# Mutations in a minibinder against a bacterial NIPSNAP family protein

The target is a NIPSNAP family containing protein from bacteria.

Target sequence: MFLELRQYTTNPGQRDNWVQFMEETIIPFQVSKGMVIVGSFRGERERPDATQDENQYVWIRRFESESERERLYKAVYQSDEWVNNIAPRIPAMLDRDKIVVTRIEPTAASVIH

Starting binder sequence: QEERNYSFEELKELLENDPERGVEILRRNPERKREGIEAAKELARRPGGERARPLVVMLMFMGV

Computed backbone of the complex, before any changes:
């Protein structure tokens, strides 16, 4: 068992739209295929200083094994629904070149697992 | 052939002729994802290459 910590940078002004899209479309679709989502977060509220750009979205998926991850990735990302209906909406909201993925395991004190 | 040893031209040929296998290799070898996207874009730019546009979308947003 391991977790994928996924850190995204949304396009300017698009974080609320991205969160809505995640909650109403992407997460329900991925869960319908068997994905386990253990956390969904947005970055801290924008600071008063005008030089900061807070476009951060973070979410965490759980996988039982590499083979389970491979199966679920195929079921989601090679589906007609993803390719034709979901993925085309992403570029307006998200800078895919700024996605950071870290594979992590929970420690004994973690309530996320 | 070893999944990591495909040349750019061999990867492009694989994506053209056996796209399911090509996508599987790129899913298992994420360090080559950018290269796979470029190969798929070259296929889509050919006359009559519109059939490769779903492949470009699939590779660009895999994992999102």
């Amino acid at each position: 068992m391991f977790l994928e910590l996924r850190q995204y940078t949304t396009n300017p002004g698009q974080r609320d739209n991205w969160v809505q899209f995640m909650e109403e479309t992407i997460i329900p679709f991925q869960v319908s295929k068997g994905m386990v989502i253990v956390g969904s977060f947005r970055g801290e509220r924008e600071r008063p200083d005008a030089t900061q750009d807070e476009n951060q979205y973070v979410w965490i998926r759980r996988f039982e094994s590499e083979s389970e991850r491979e199966r679920l990735y195929k079921a989601v990302y090679q589906s007609d629904e993803w390719v034709n209906n979901i993925a085309p909406r992403i570029p307006a909201m998200l800078d895919r070149d700024k996605i950071v993925v870290t594979r992590i395991e929970p420690t004994a004190a973690s309530v996320i697992h | 052939q070893e999944e990591r040893n495909y040349s750019f031209e061999e990867l492009k040929e694989l994506l053209e002729n056996d796209p399911e296998r090509g996508v599987e290799i790129l899913r298992r070898n994420p360090e080559r994802k950018r290269e796979g996207i470029e190969a798929a874009k070259e296929l889509a730019r050919r006359p009559g290459g519109e059939r490769a546009r779903p492949l470009v979308v699939m590779l660009m947003f895999m994992g999102v």

All structures and binding effects here are model predictions, and experiments might show something different.

## Round 1: arginine 27 to glutamine, phenylalanine 61 to tyrosine

Mutating binder arginine 27 to glutamine and phenylalanine 61 to tyrosine sends computed binding sharply up. In helix 2, Gln27 keeps arginine's packing on target Tyr73 but loses its contacts with Lys74 and Gln78. In helix 4, Tyr61 rests against target Ala87, Ile90, Pro91 and Arg96, as phenylalanine did. Elsewhere, binder Arg34 gains a salt bridge to target Asp97, and binder Glu20 now packs on target Lys74. Neither mutation can be credited alone, and both enter the baseline.

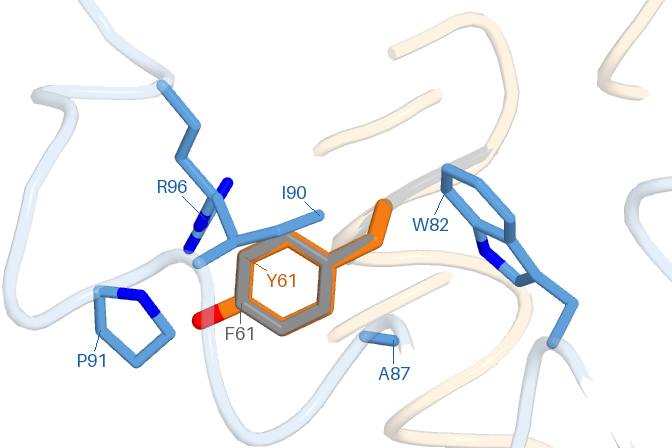
Phenylalanine 61 to tyrosine near target Ala87, Ile90, Pro91 and Arg96, with the old side chain gray, the new one orange and target residues blue. Here and below, any dashes link polar atoms that lie close in one sampled model; the text goes by what most predictions agree on, which may be fewer bonds.

## Round 2: tyrosine 61 to arginine

Computed binding goes down steeply when binder tyrosine 61 becomes arginine, and the complex can no longer be modelled reliably. The ring covered a largely nonpolar patch, which a flexible, positive side chain probably suits poorly, especially beside target Arg96.

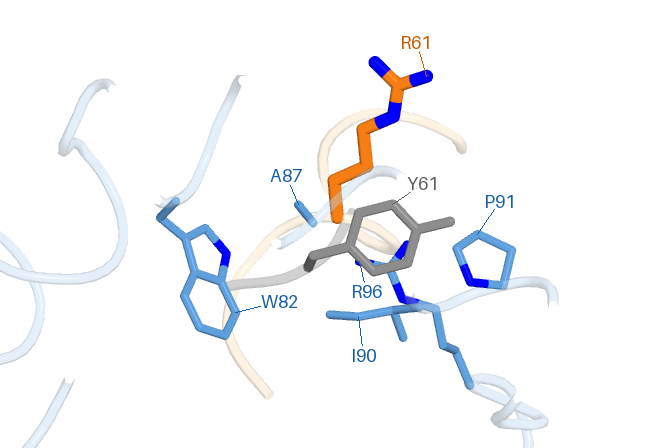
Tyrosine 61 to arginine, with target Trp82, Ile90, Pro91 and Arg96.

## Round 3: arginine 28 to tyrosine

Changing arginine 28 to tyrosine in binder helix 2 brings computed binding down. Tyr28 packs on target Glu66 and Glu70 and hydrogen bonds to the latter, but arginine's salt bridge to Glu70 is gone. Binder Glu24 also ends up near that like-charged glutamate, so the positive charge is probably missed.

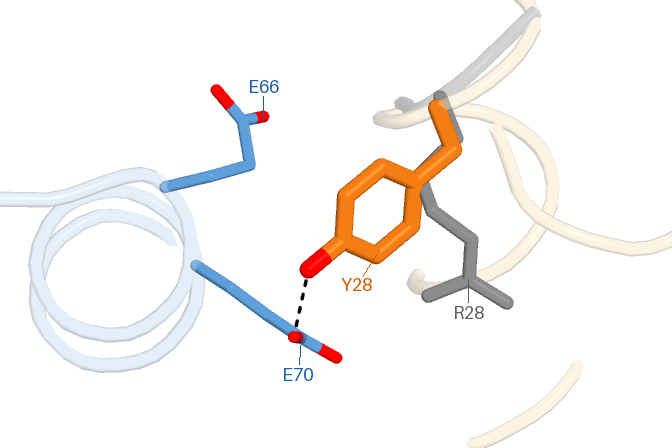
Arginine 28 to tyrosine, with target Glu66 and Glu70.

## Round 4: glutamate 24 to tyrosine, valine 57 to arginine

With binder glutamate 24 changed to tyrosine and valine 57 to arginine, computed binding goes down. Position 24, in helix 2, only grazes the target either way. In helix 4, Arg57 trades valine's packing on target Val83 for a hydrogen bond to that residue's backbone and contact with Ala87 and Pro88. Binder Arg34 loses its salt bridge, and binder Lys41 approaches the like-charged target Arg96. Either mutation could be responsible.

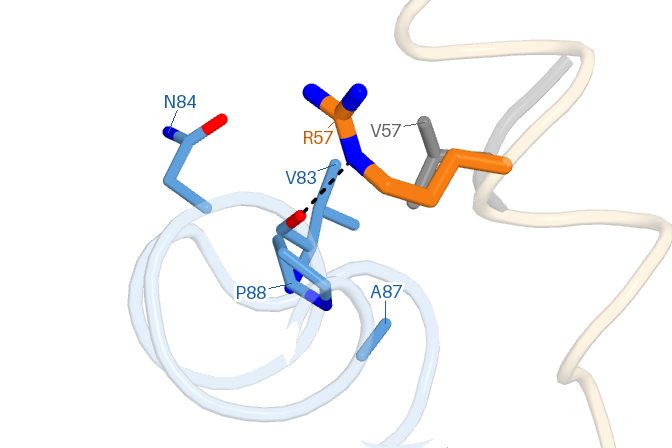
Valine 57 to arginine, with target Val83, Ala87 and Pro88.

## Round 5: glutamate 20 to aspartate, valine 64 to lysine

Mutating binder glutamate 20 to aspartate and valine 64 to lysine takes computed binding far down, leaving no trustworthy pose. Glu20, in helix 2, formed a salt bridge with target Lys74 that a shorter acid might not reach. The C-terminal Val64 nestled among target Tyr8, Trp18, Trp82 and Ile90, a hydrophobic pocket likely to resist a charged side chain. The two effects cannot be separated.

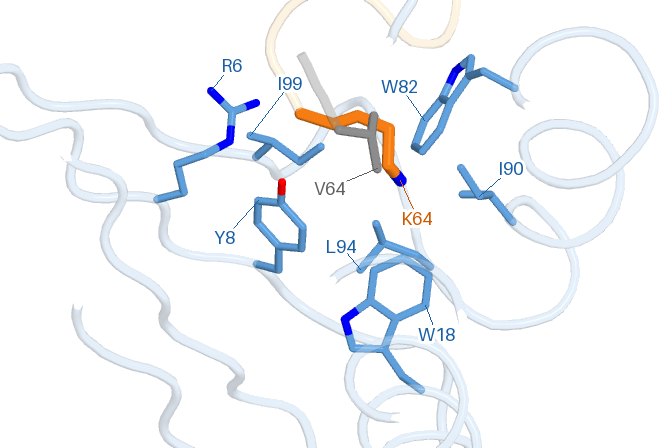
Valine 64 to lysine, overlaid on the baseline pose, with target Tyr8, Trp18, Trp82 and Ile90.

## Round 6: methionine 58 to phenylalanine

Replacing methionine 58 with phenylalanine in binder helix 4 drives computed binding sharply down. Methionine lay against target Gln78 and Val83, whereas the variant cannot be placed with confidence. A rigid ring may not fit where a slender, flexible chain does.

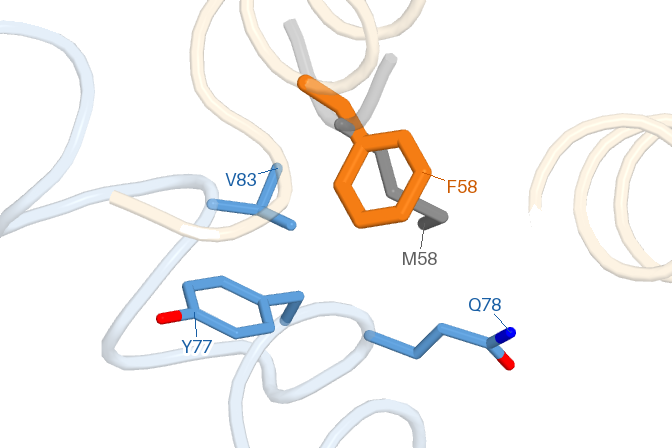
Methionine 58 to phenylalanine, with target Tyr77, Gln78 and Val83.

## Round 7: glycine 63 to glutamine

Computed binding goes down heavily on changing binder glycine 63 to glutamine, and the pose becomes uncertain. In the binder's terminal loop, Gly63 made backbone hydrogen bonds to target Arg6, Arg61 and Tyr77. So close an approach probably leaves little room for a side chain.

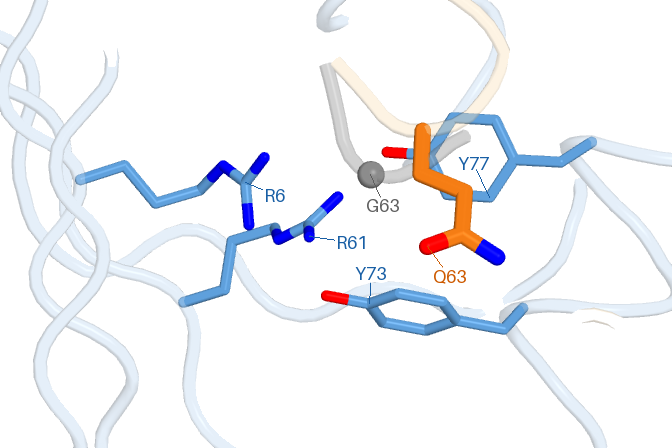
Glycine 63 to glutamine, with target Arg6, Arg61 and Tyr77.

## Round 8: valine 57 to phenylalanine

When binder valine 57 becomes phenylalanine, computed binding goes down. Like arginine before it, the ring reaches target Ala87 and Pro88 instead of packing on Val83, and binder Arg34 again loses its salt bridge. The new contacts apparently do not compensate.

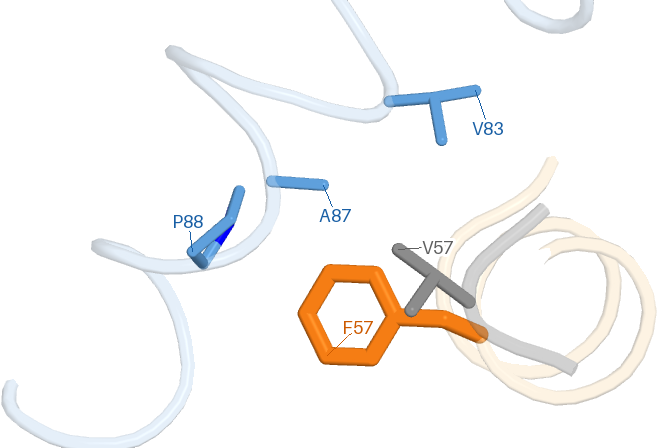
Valine 57 to phenylalanine, with target Val83, Ala87 and Pro88.

## Round 9: glutamine 27 to alanine, valine 57 to asparagine

Changing binder glutamine 27 to alanine and valine 57 to asparagine moves computed binding down. Ala27 leaves target Tyr73 and merely brushes Arg69, while Asn57 makes no lasting target contact. Binder Glu24 gains a salt bridge to target Lys74, and binder Arg34 loses its own. Lost packing at either mutated site could explain the decline.

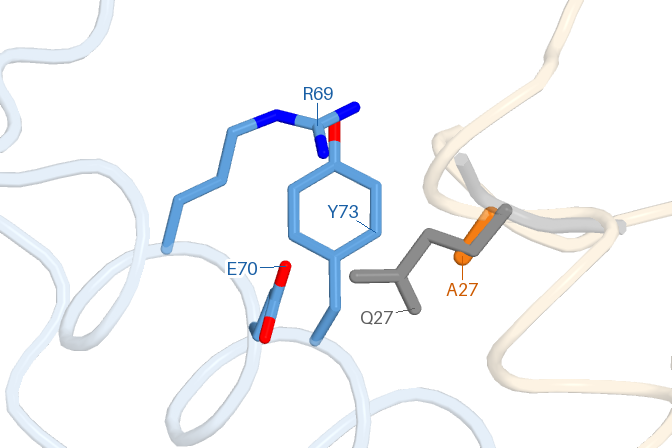
Glutamine 27 to alanine, with target Arg69, Glu70 and Tyr73.

## Round 10: glycine 63 to methionine

Mutating binder glycine 63 to methionine sends computed binding far down, again without a dependable pose. Polar and nonpolar replacements thus fare alike, suggesting that the glycine's backbone hydrogen bonds depend on its small size or conformational freedom.

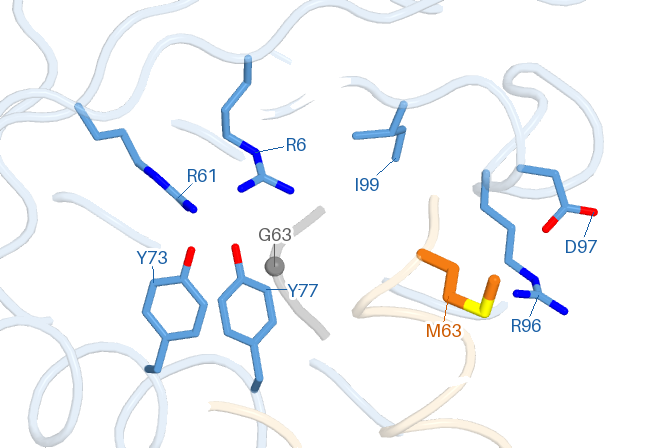
Glycine 63 to methionine, overlaid on the baseline pose, with target Arg6, Arg61 and Tyr77.

## Round 11: tyrosine 61 to tryptophan

Changing binder tyrosine 61 to tryptophan leaves computed binding essentially level. The larger ring covers the same target residues, Ala87, Ile90, Pro91 and Arg96, so this patch seems to accept various aromatics. Binder Arg34 loses its salt bridge here too, which argues against that loss alone explaining earlier declines. The baseline keeps tyrosine.

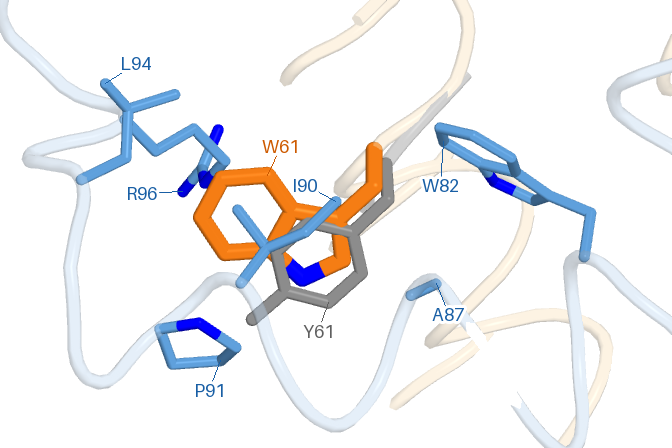
Tyrosine 61 to tryptophan, with target Ala87, Ile90, Pro91 and Arg96.

## Round 12: methionine 58 to isoleucine, tyrosine 61 to arginine

Together, binder methionine 58 to isoleucine and tyrosine 61 to arginine take computed binding steeply down, with no reliable placement on the target. Arg61 in the binder did the same alone in round 2, so whether isoleucine could replace methionine against target Gln78 and Val83 remains open.

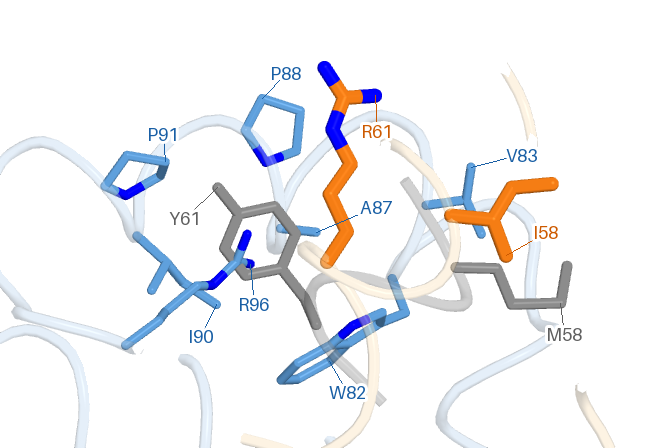
Methionine 58 to isoleucine and tyrosine 61 to arginine, with target Val83, Ile90, Pro91 and Arg96.

## Round 13: glutamine 27 to phenylalanine

Computed binding goes up when binder glutamine 27 becomes phenylalanine. Glutamine packed only on target Tyr73, while the ring also lies against Arg69 and Glu70, plausibly burying more of that helix's surface. Binder Val64 adds a contact with target Ile99. Phe27 joins the baseline.

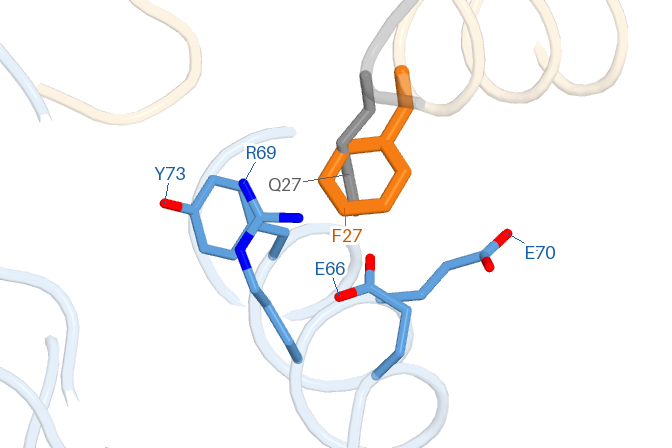
Glutamine 27 to phenylalanine, with target Arg69, Glu70 and Tyr73.

## Round 14: leucine 59 to isoleucine

Mutating leucine 59 to isoleucine in binder helix 4 moves computed binding up. Neither side chain consistently touches the target, so the effect is presumably indirect. Binder Phe27 shifts its packing from target Arg69 and Glu70 to Tyr77, and its backbone now hydrogen bonds to Arg69. Binder Glu24 gains a salt bridge to target Lys74, while binder Met62 leaves target Tyr77. Ile59 is carried forward.

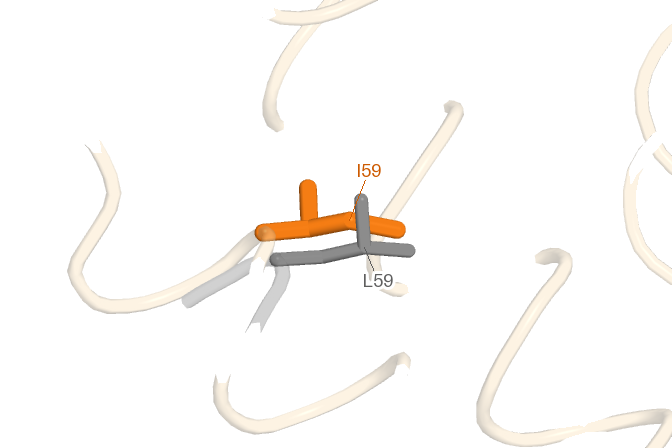
Leucine 59 to isoleucine, with no target residue near enough to draw.

## Round 15: lysine 33 to arginine

Changing lysine 33 to arginine in binder helix 3 sends computed binding sharply down. Lysine scarcely touched target Arg96, but the new arginine sits near target Arg69, where like charges may repel. Binder Phe27 also slips back onto target Arg69 and Glu70, losing its backbone hydrogen bond and its packing on Tyr77 and Gln78.

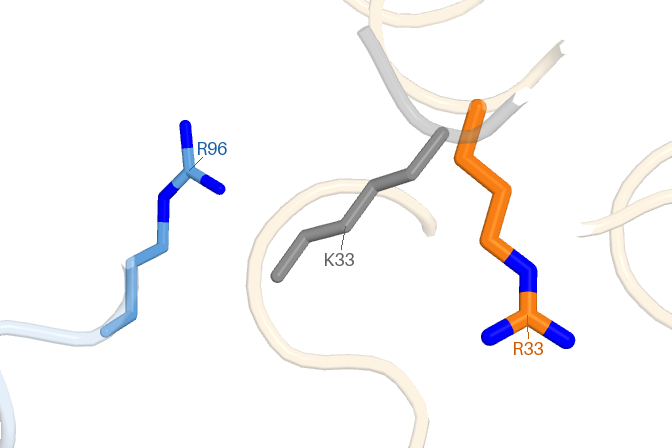
Lysine 33 to arginine, with target Arg96.

## Round 16: arginine 28 to isoleucine

With binder arginine 28 mutated to isoleucine, computed binding goes far down and the binding mode is unresolved. Isoleucine offers target Glu70 neither arginine's salt bridge nor tyrosine's hydrogen bond, consistent with this site needing a polar, preferably positive, partner.

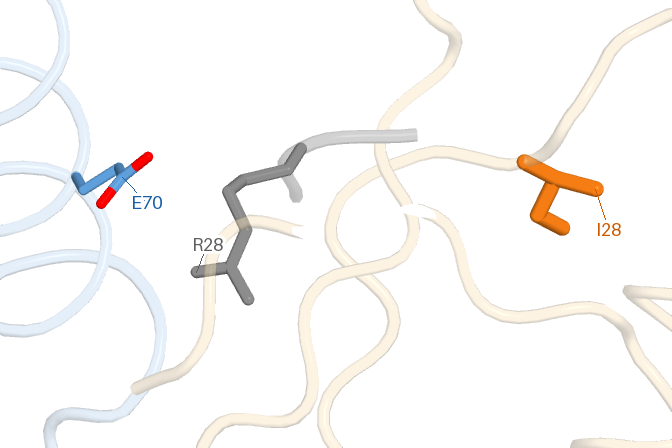
Arginine 28 to isoleucine, overlaid on the baseline pose, with target Glu70.

## Round 17: glutamate 20 to isoleucine

Replacing binder glutamate 20 with isoleucine brings computed binding down by a wide margin. In this baseline, Glu20 only skims target Lys74 and Gln78, and Ile20 skims just Gln78, so the direct contacts explain little. Binder Arg28 loses its salt bridge to target Glu70, which may contribute.

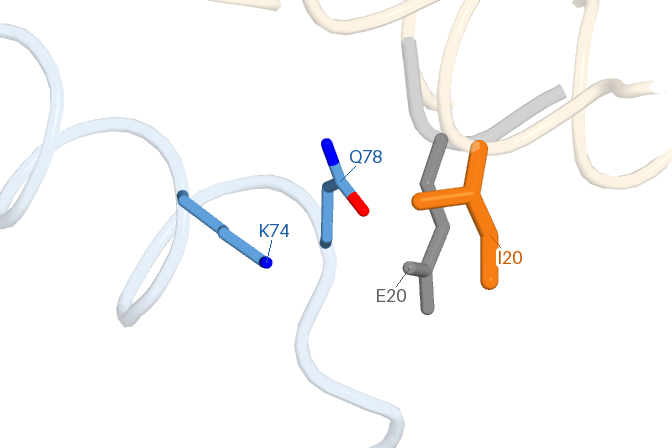
Glutamate 20 to isoleucine, with target Lys74 and Gln78.

## Round 18: valine 64 to proline

Computed binding goes steeply down when binder valine 64 becomes proline, and no convincing pose emerges. Valine both occupied the hydrophobic pocket and made backbone hydrogen bonds to target Gln30 and Tyr77. Proline constrains the backbone and lacks an amide hydrogen, so it may disturb both roles.

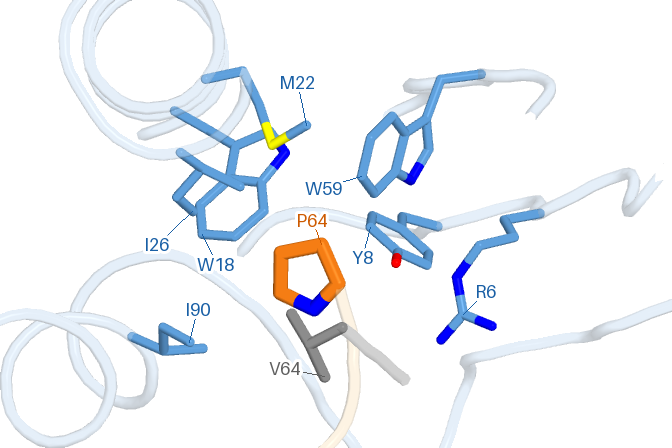
Valine 64 to proline, with target Tyr8, Trp18, Trp59 and Ile90.

## Final design and what the target favors

The best design is the baseline from round 14, carrying Phe27, Ile59 and Tyr61. Its computed binding is far above that of the starting binder, and its interface is predicted with confidence.

Final binder sequence: QEERNYSFEELKELLENDPERGVEILFRNPERKREGIEAAKELARRPGGERARPLVVMIMYMGV

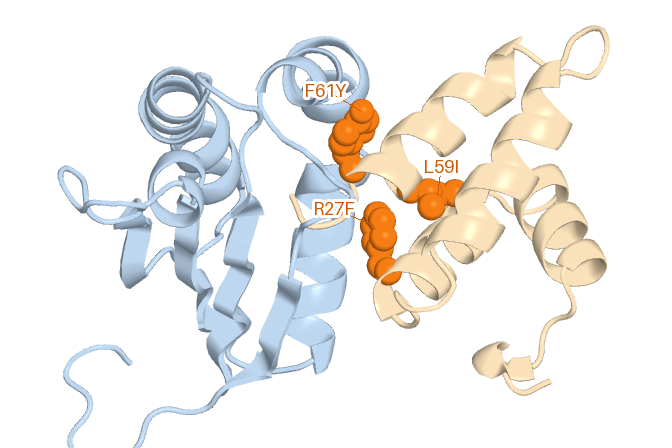
The final complex, with the target pale blue, the binder pale orange and side chains that differ from the start as orange spheres.

The predictions favor a binder ending in Gly63, whose backbone bonds to target Arg6, Arg61 and Tyr77, and a compact hydrophobic Val64 among target Tyr8, Trp18, Trp82 and Ile90. In binder helix 4, they favor an aromatic at position 61 over target Ala87, Ile90, Pro91 and Arg96, flexible Met58 against target Gln78 and Val83, and small, nonpolar Val57 on target Val83. Binder Ile59 appears to help indirectly.

In binder helix 2, the preference is for Phe27 against target Tyr73, Tyr77 and Gln78, and positive Arg28 opposite target Glu70, with binder Glu24 pairing with target Lys74.

The predictions disfavor a side chain at binder position 63, proline at 64, arginine at 61, bulky rings at 57 or 58, and loss of charge at 28. Even marginal contacts call for care, since arginine at binder position 33 and isoleucine at 20 each send computed binding far down.